# Mutating a nanobody against an HTH HARE-type domain

The starting design is a nanobody (VHH) modelled against an HTH HARE-type domain-containing protein from Gammaproteobacteria. Its three CDRs cover the target's N-terminal tail, the following helix and neighboring loops.

Target sequence: MPWDRNVSRNEQLMLQVLESAVQPLNLREIVNAINAIDNTSLAGKTPEKSLYSIIYRREKRRKENGQTPIFIVNKRGGTQYYSVNKEAI

Starting nanobody: QVQLVESGGGMVQPGGSLRLSCAASGFTFFISLMSWVRRAPGKGPEWVSDINGYTGSIYYADSVKGRFTISRDNAKNTLYLQMNSLKPEDTALYYCVKVPYLGNSGLDSWGQGTQVTVSS

Predicted complex (target, then binder):
Amino acid sequence: MPWDRNVSRNEQLMLQVLESAVQPLNLREIVNAINAIDNTSLAGKTPEKSLYSIIYRREKRRKENGQTPIFIVNKRGGTQYYSVNKEAI
Amino acid sequence: QVQLVESGGGMVQPGGSLRLSCAASGFTFFISLMSWVRRAPGKGPEWVSDINGYTGSIYYADSVKGRFTISRDNAKNTLYLQMNSLKPEDTALYYCVKVPYLGNSGLDSWGQGTQVTVSS
Repeated sequence: MPWDRNVSRNEQLMLQVLESAVQPLNLREIVNAINAIDNTSLAGKTPEKSLYSIIYRREKRRKENGQTPIFIVNKRGGTQYYSVNKEAI
Repeated sequence: QVQLVESGGGMVQPGGSLRLSCAASGFTFFISLMSWVRRAPGKGPEWVSDINGYTGSIYYADSVKGRFTISRDNAKNTLYLQMNSLKPEDTALYYCVKVPYLGNSGLDSWGQGTQVTVSS
């Protein structure tokens, strides 16, 4: 069974990476982890910007649909780190 | 470790109703894509319904649309299938399924199933 046809391959791989991560990851770490699974997934010139846009648009769409936020973003030394909010119910 | 435990199956007459439950653990349930899949005697698996906690999307097979309702309770980590207007053709072993992301992370996770029998 395919996951969800309305969620891109890169977005699905990002979720897999973040859900499996033992610690929050910055965008470069997420890109590297995705490419370790499938080295053609984020082959563009601005893969970090692509992931940032995916996260931003998903959270905006979830908020518009009345859904609970799922991404936690924290800054550490000027860099943003991402994890899945496991307390969101 | 992903665990899925279905319950709520039984015998009913045609036109009856049943509500199936699936207790889930070992993964982030509220963002998961969950499915109900059924297997009639002597047949392969037939997809019934999907609910995606990440997108909010819900889908049904044409054979059950209008009669079955999938839902989830994220506070209880429980997936449901409300089955109304049951027909003999709905007789099957019903499985709760966690659908993996697209990566090479593995196969679908399946419960052991709960039997639904629709017979007069």

Numbering is sequential along each chain, not by an antibody scheme. All structures and outcomes here are computed predictions, plausible but untested by experiment.

In CDR1, Thr28 hydrogen-bonds to target Glu19, while Phe30 and Ile31 rest on target Ile70. In CDR2, Asn52 and Thr55 hydrogen-bond to target Asp4, and Tyr54 lies among target residues including Trp3, Leu15 and Arg58. CDR3 sets Val99 against the target's tail, and Tyr101 and Leu102 along its helix. Each round mutates the best design so far and is compared with it.

## Round 1

What does Pro100Ser do in CDR3?

It is predicted to be strongly deleterious. Pro100 only grazes target Trp3, yet the serine variant cannot be placed reliably on the target. So slight a contact does not explain the loss, which may involve the loop's shape.

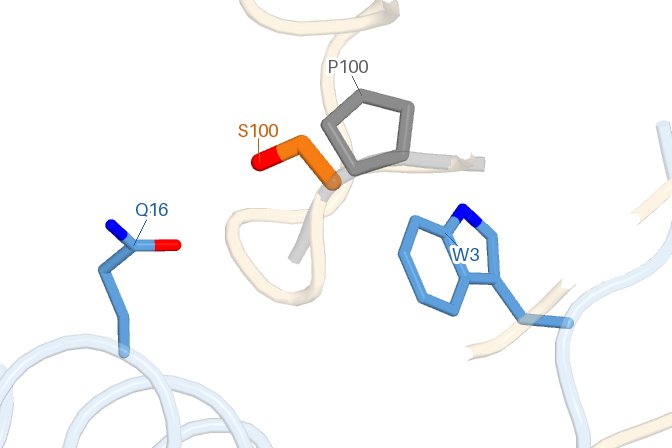
Pro100Ser near target Trp3 and Gln16, with the old side chain gray, the new one orange and target residues blue. These views use one predicted model apiece and draw its polar contacts as dashes; the description keeps to bonds found in a majority of the models.

## Round 2

How does Tyr101Asp, in CDR3, fare?

The calculation strongly disfavors it. Tyr101 lies against target Trp3, Leu15 and Gln16 and hydrogen-bonds to target Glu19, whereas the variant has no dependable pose. Aspartate removes the ring and would probably bring a repulsive negative charge toward that glutamate.

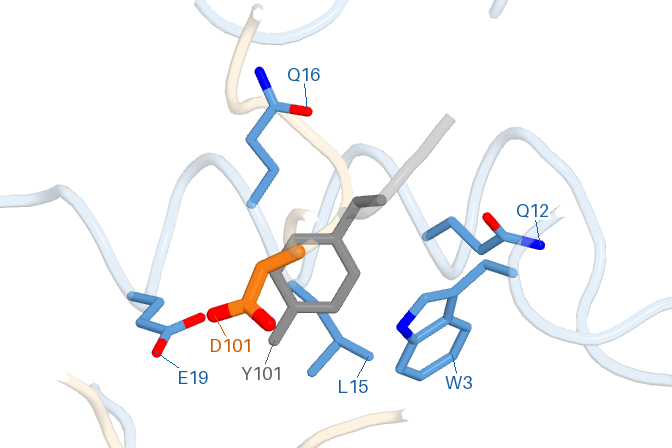
Tyr101Asp overlaid on the earlier pose, with target Trp3, Leu15, Gln16 and Glu19.

## Round 3

What follows from Leu33Trp/Thr55Asp, in CDR1 and CDR2?

The pair is predicted to be highly deleterious. Leu33 contacts target Trp3 and Thr55 bonds to target Asp4, but no convincing complex emerges once both change. Tryptophan may crowd the target's tail and aspartate may repel its Asp4; the two effects cannot be separated.

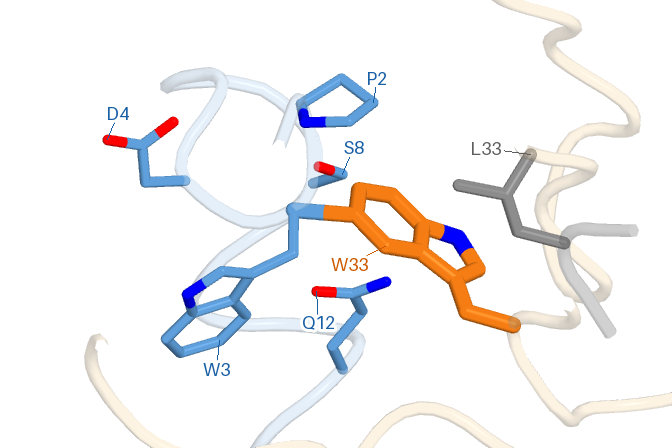
Leu33Trp with target Pro2, Trp3 and Asp4.

## Round 4

What happens with Gly53Ser in CDR2?

It is heavily disfavored by the calculation. The Gly53 backbone hydrogen-bonds to target Arg62 and Gln67, and with serine the nanobody's placement becomes uncertain. Glycine allows backbone angles that other residues resist, and those bonds may depend on such a turn.

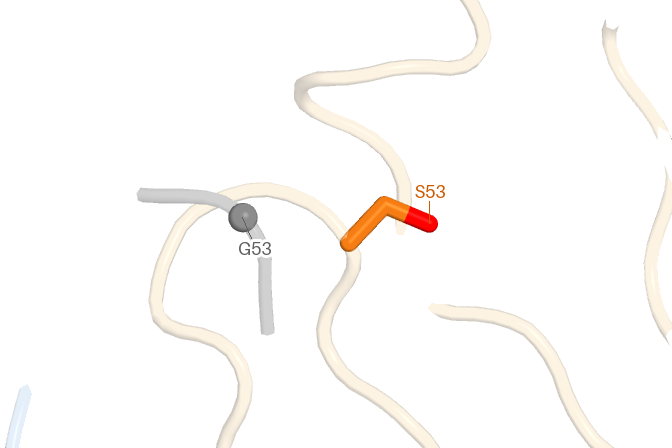
Gly53Ser, with no target residue near enough to draw.

## Round 5

How does the design respond to Tyr101Thr?

The predicted effect is strongly deleterious, and no reliable pose remains. Threonine keeps a hydroxyl but is probably too short to reach target Glu19 or cover target Leu15. Because it is uncharged, the result suggests that repulsion is not the whole explanation in round 2.

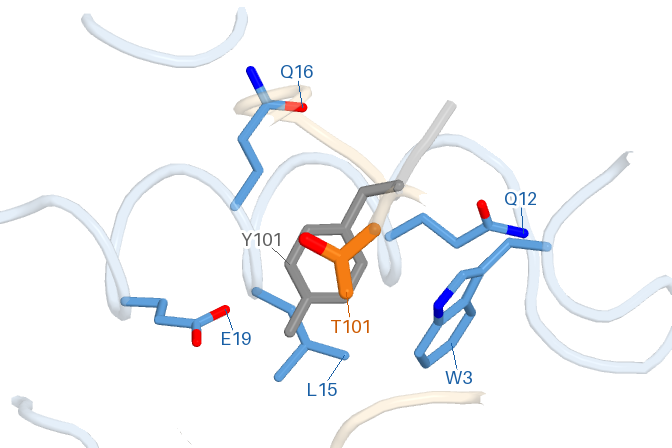
Tyr101Thr overlaid on the earlier pose, with target Trp3, Leu15, Gln16 and Glu19.

## Round 6

What is the effect of Thr55Gln in CDR2?

The calculation disfavors it by a wide margin. Threonine hydrogen-bonds to target Asp4, while the glutamine variant finds no trustworthy position. Glutamine can also donate hydrogen bonds, so threonine's short reach may matter as much as its polarity.

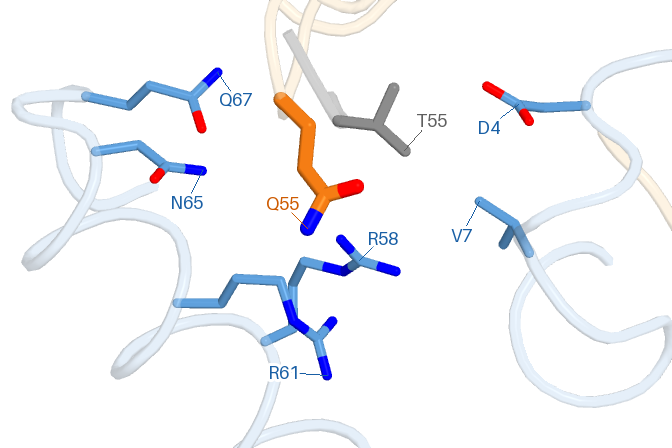
Thr55Gln overlaid on the earlier pose, with target Asp4, Val7, Arg58 and Arg61.

## Round 7

How does Pro100Ala, in CDR3, compare?

It is predicted to be beneficial and is carried forward. Alanine, like proline, only brushes target Trp3, but binder Leu102 now reaches target Leu13. The gain may come from a small adjustment of the loop. Since serine fares badly here, a small nonpolar side chain seems to matter, beyond simply removing proline.

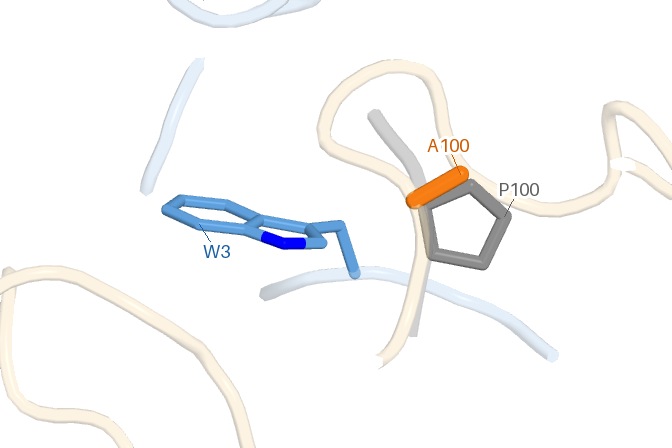
Pro100Ala beside target Trp3.

## Round 8

What does Leu33Ile/Asn104His do across CDR1 and CDR3?

This combination is disfavored. Ile33 still meets target Trp3, while His104 gives up asparagine's faint touch on target Met1. Binder Ser35 also leaves target Met1, and binder Asn52 and Thr55 lose their bonds to target Asp4. Either mutation could be shifting how the tail sits.

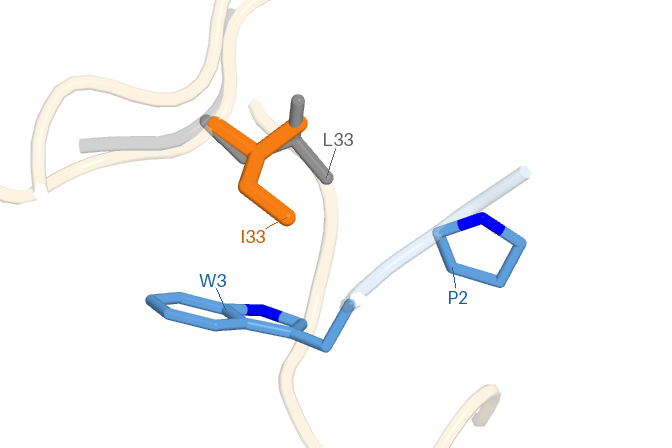
Leu33Ile with target Pro2 and Trp3.

## Round 9

How does Val99Gly/Leu102Ile, within CDR3, turn out?

It is predicted to be deleterious. Val99 presses against target Met1 and Trp3 and makes a backbone hydrogen bond to the latter, whereas glycine hardly reaches that tryptophan. Ile102 keeps target Leu13 but loses target Arg9. Binder Ser35 and Asn52 also let go of the tail. Reduced packing is a likely cause, though neither mutation is tested alone.

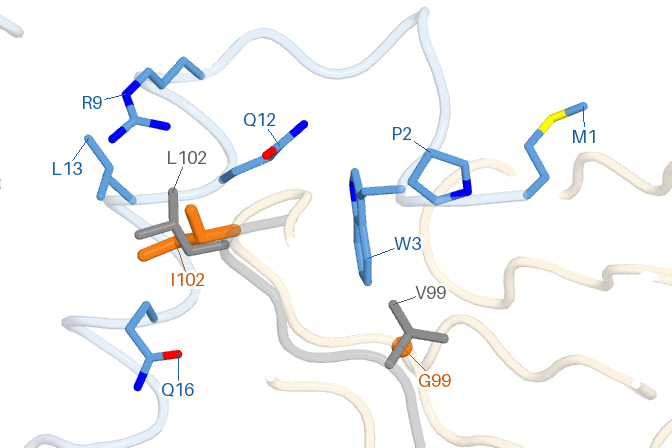
Val99Gly/Leu102Ile with target Met1, Trp3, Arg9 and Leu13.

## Round 10

What comes of Gly103Met in CDR3?

The calculation disfavors it. Glycine only skims the target, while methionine lies against target Pro2 and Asp4, and binder Leu102 gains target Gln16. However, binder Ser35 loses target Met1, and binder Asn52 and Thr55 no longer bond to target Asp4. The added bulk appears to displace interactions worth more than those it makes.

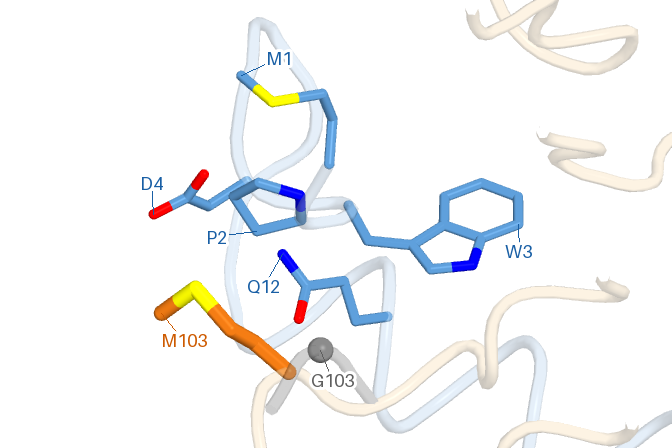
Gly103Met with target Met1, Pro2, Trp3 and Asp4.

## Round 11

What is the outcome of Leu33Phe/Tyr101Leu?

A deleterious effect is predicted. Phe33 contacts target Asp4 instead of Trp3. Leu101 retains target Leu15 and Gln16 but loses target Trp3 and cannot hydrogen-bond to target Glu19 through its side chain. Binder Thr28 loses its backbone bond to that glutamate, and binder Ser35 and Val99 come off target Met1. Both tail and helix seem less well held.

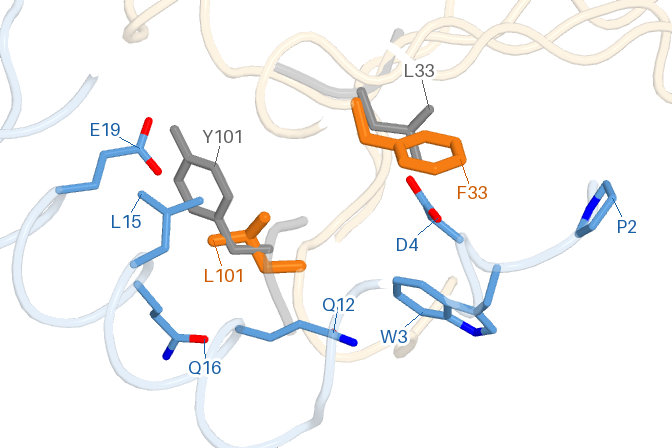
Leu33Phe/Tyr101Leu with target Trp3, Asp4, Leu15, Gln16 and Glu19.

## Round 12

How does Phe30Gly/Asn104Tyr, in CDR1 and CDR3, fare?

The pair is disfavored by the calculation. Phe30 covers target Ile70 and Asn85, whereas glycine merely grazes target Ala88, and Tyr104 finds no lasting contact. Binder Ser57 replaces Asn52 as a partner for target Asp4, while CDR3 loses packing against target Trp3 and Arg9. The missing phenyl ring is a plausible cause, but it is not isolated.

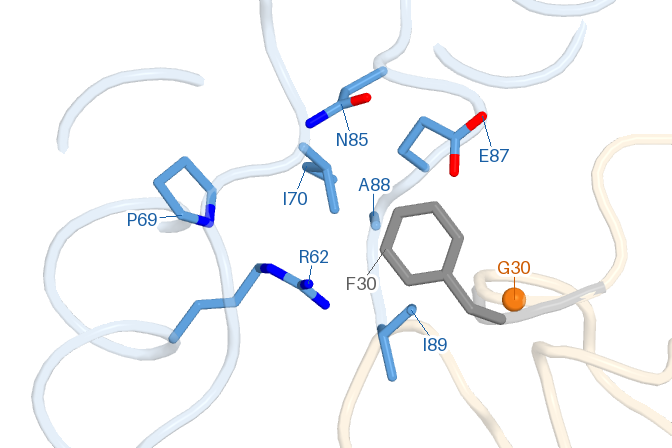
Phe30Gly with target Ile70, Asn85 and Ala88.

## Round 13

What does Leu102Tyr do in CDR3?

It is predicted to be neutral, so leucine stays. Tyrosine keeps target Arg9 and exchanges target Leu13 for Gln12, with which it also makes a backbone hydrogen bond. Binder Phe30 gains target Lys86, and binder Ile31 gains target Leu15. This face of the helix apparently accommodates either large side chain.

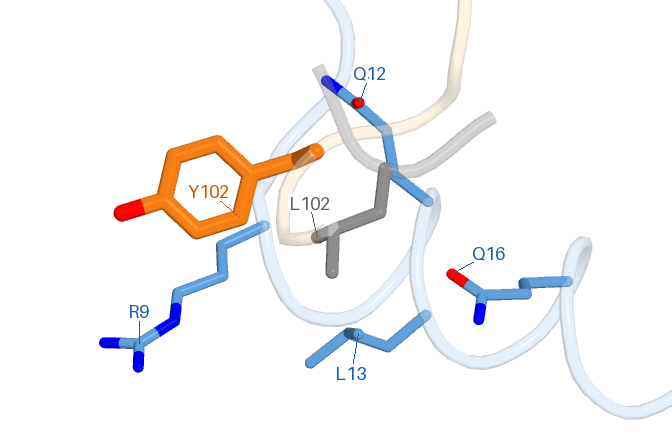
Leu102Tyr with target Arg9, Gln12, Leu13 and Gln16.

## Round 14

What follows from Leu33Met/Asn52Met, in CDR1 and CDR2?

The calculation strongly disfavors it. Leu33 sits on target Trp3 and Asn52 bonds to target Asp4, but the variant has no credible placement. Methionine's side chain cannot replace that hydrogen bond, which may contribute alongside the change at position 33.

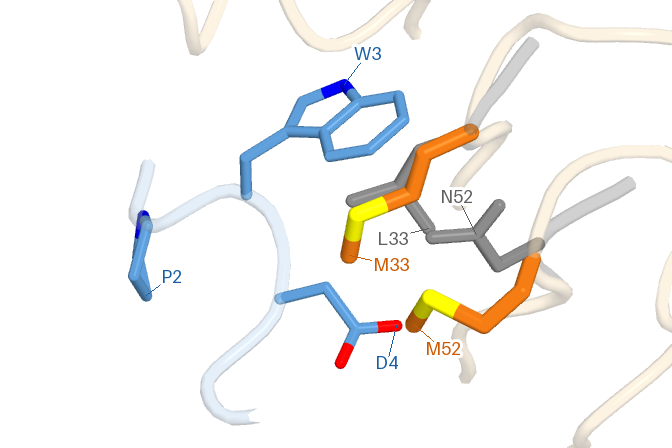
Leu33Met/Asn52Met overlaid on the earlier pose, with target Pro2, Trp3 and Asp4.

## Round 15

How does the design respond to Tyr101Met/Asp108Met in CDR3?

The change is predicted to be severely deleterious, leaving the pose unresolved. Asp108 only brushes target Met1, whereas Tyr101 spans target Trp3, Leu15 and Gln16 and bonds to target Glu19. The earlier single mutations make the loss of tyrosine the likelier cause, without excluding a role for position 108.

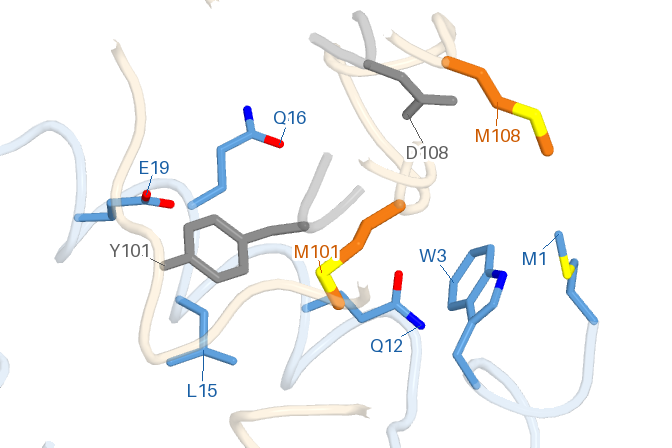
Tyr101Met/Asp108Met with target Met1, Trp3, Leu15 and Glu19.

## Round 16

What is the effect of Asp50Glu/Tyr59Arg in CDR2?

It is favored by the calculation and joins Pro100Ala in the best design so far. Asp50 lightly touches target Met1, as Tyr59 does target Asn6, and neither replacement contacts the target consistently. The contacts therefore do not explain the gain, and neither mutation can be credited alone.

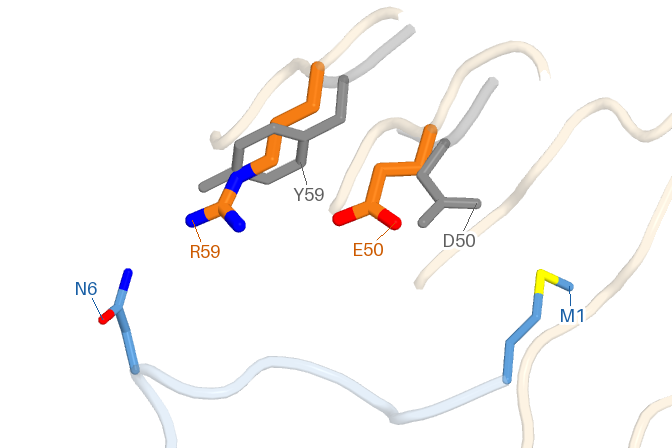
Asp50Glu/Tyr59Arg with target Met1 and Asn6.

## Round 17

What happens with Phe30Ser in CDR1?

A strongly deleterious effect is predicted. Serine hydrogen-bonds to the backbone of target Asn85 and contacts target Lys86, but gives up target Ile70. Binder Ile31, Trp47 and Tyr54 gain packing, while binder Thr28 loses a bond to target Glu19 and binder Ser35 and Val37 leave target Met1. The new polar bond seems a poor substitute for the ring's hydrophobic contact.

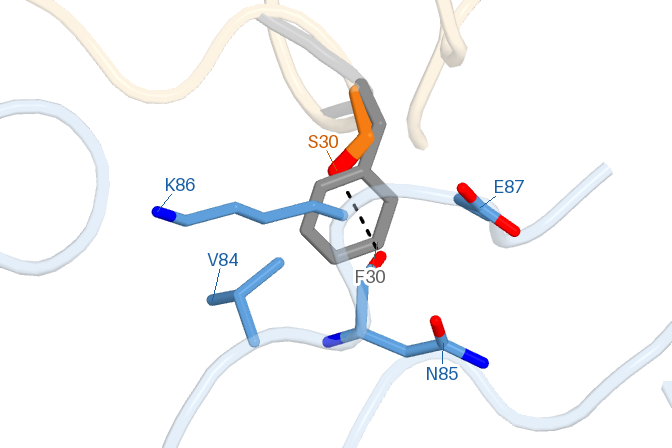
Phe30Ser, with the old binder overlaid on the new pose, near target Val84, Asn85 and Lys86.

## Round 18

How does Ala100Tyr/Tyr101His, in CDR3, turn out?

It is heavily disfavored, and the complex cannot be modelled with confidence. Histidine is probably too short to reproduce both tyrosine's packing along the target helix and its bond to target Glu19. A bulky ring at position 100, where alanine just grazes target Trp3, may also distort the loop.

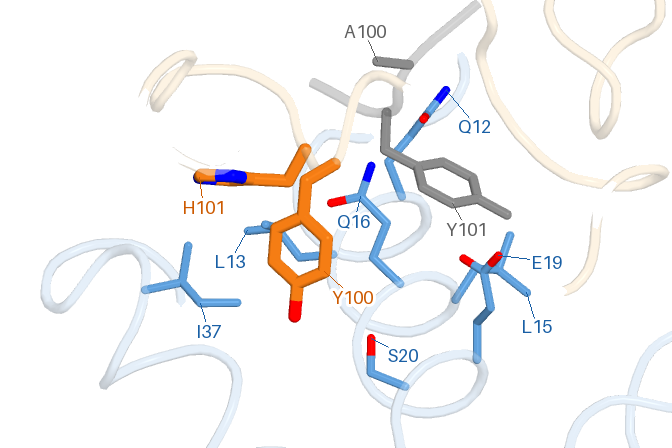
Ala100Tyr/Tyr101His with target Gln12, Leu15, Gln16 and Glu19.

## Round 19

What does Ser57Asn do in CDR2?

The prediction is neutral, and serine is retained. Ser57 skims target Asp4, and asparagine adds only a faint touch on target Asn6. This position seems peripheral enough to accept either small polar residue.

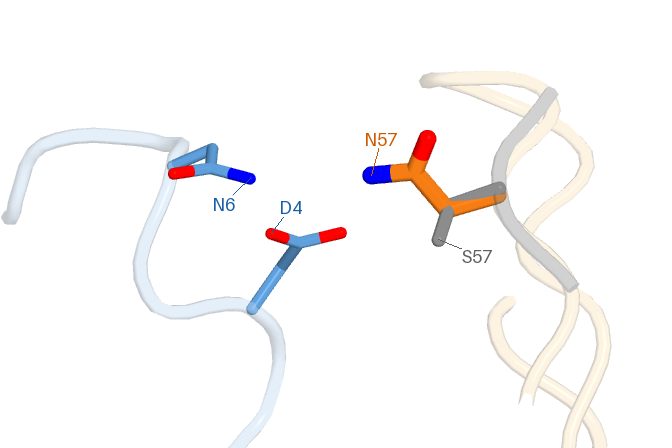
Ser57Asn with target Asp4 and Asn6.

## The resulting design

The best design overall carries Asp50Glu/Tyr59Arg/Pro100Ala. The calculation strongly favors it over the start, although confidence in its predicted interface is only moderate.

Final sequence: QVQLVESGGGMVQPGGSLRLSCAASGFTFFISLMSWVRRAPGKGPEWVSEINGYTGSIRYADSVKGRFTISRDNAKNTLYLQMNSLKPEDTALYYCVKVAYLGNSGLDSWGQGTQVTVSS

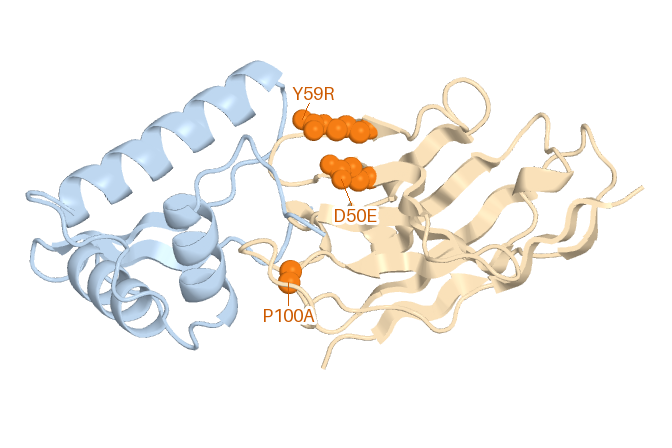
The whole final complex, with the target pale blue, the binder pale orange and the Asp50Glu/Tyr59Arg/Pro100Ala side chains as orange spheres.

## What this target wants from a binder

The predictions favor a binder that cradles the target's N-terminal tail. Modest aliphatic side chains suit it: binder Leu33 and Val99 meet target Trp3, and binder Val37, Val97 and Val99 join Ser35 around target Met1, whose backbone bonds to binder Asp108. The short hydrogen-bond donors Asn52 and Thr55 on the binder suit target Asp4.

Aromatic residues appear to carry much of the rest. Binder Tyr101 covers the helix and, with Thr28, bonds to target Glu19; every variant replacing it is disfavored. Binder Phe30 provides a ring for target Ile70. Binder Tyr54 packs broadly and bonds to target Glu11 and Arg62, though no mutation tests it. Binder position 102 accepts leucine or tyrosine.

Elsewhere in the binder, the predictions favor glycine at 53 and 103, alanine at 100, and Glu50 together with Arg59. They argue against removing the interface rings, lengthening Thr55, or adding bulk beside the tail at the expense of its existing contacts. The predicted gains come from positions that scarcely touch the target, with the main contact residues left in place.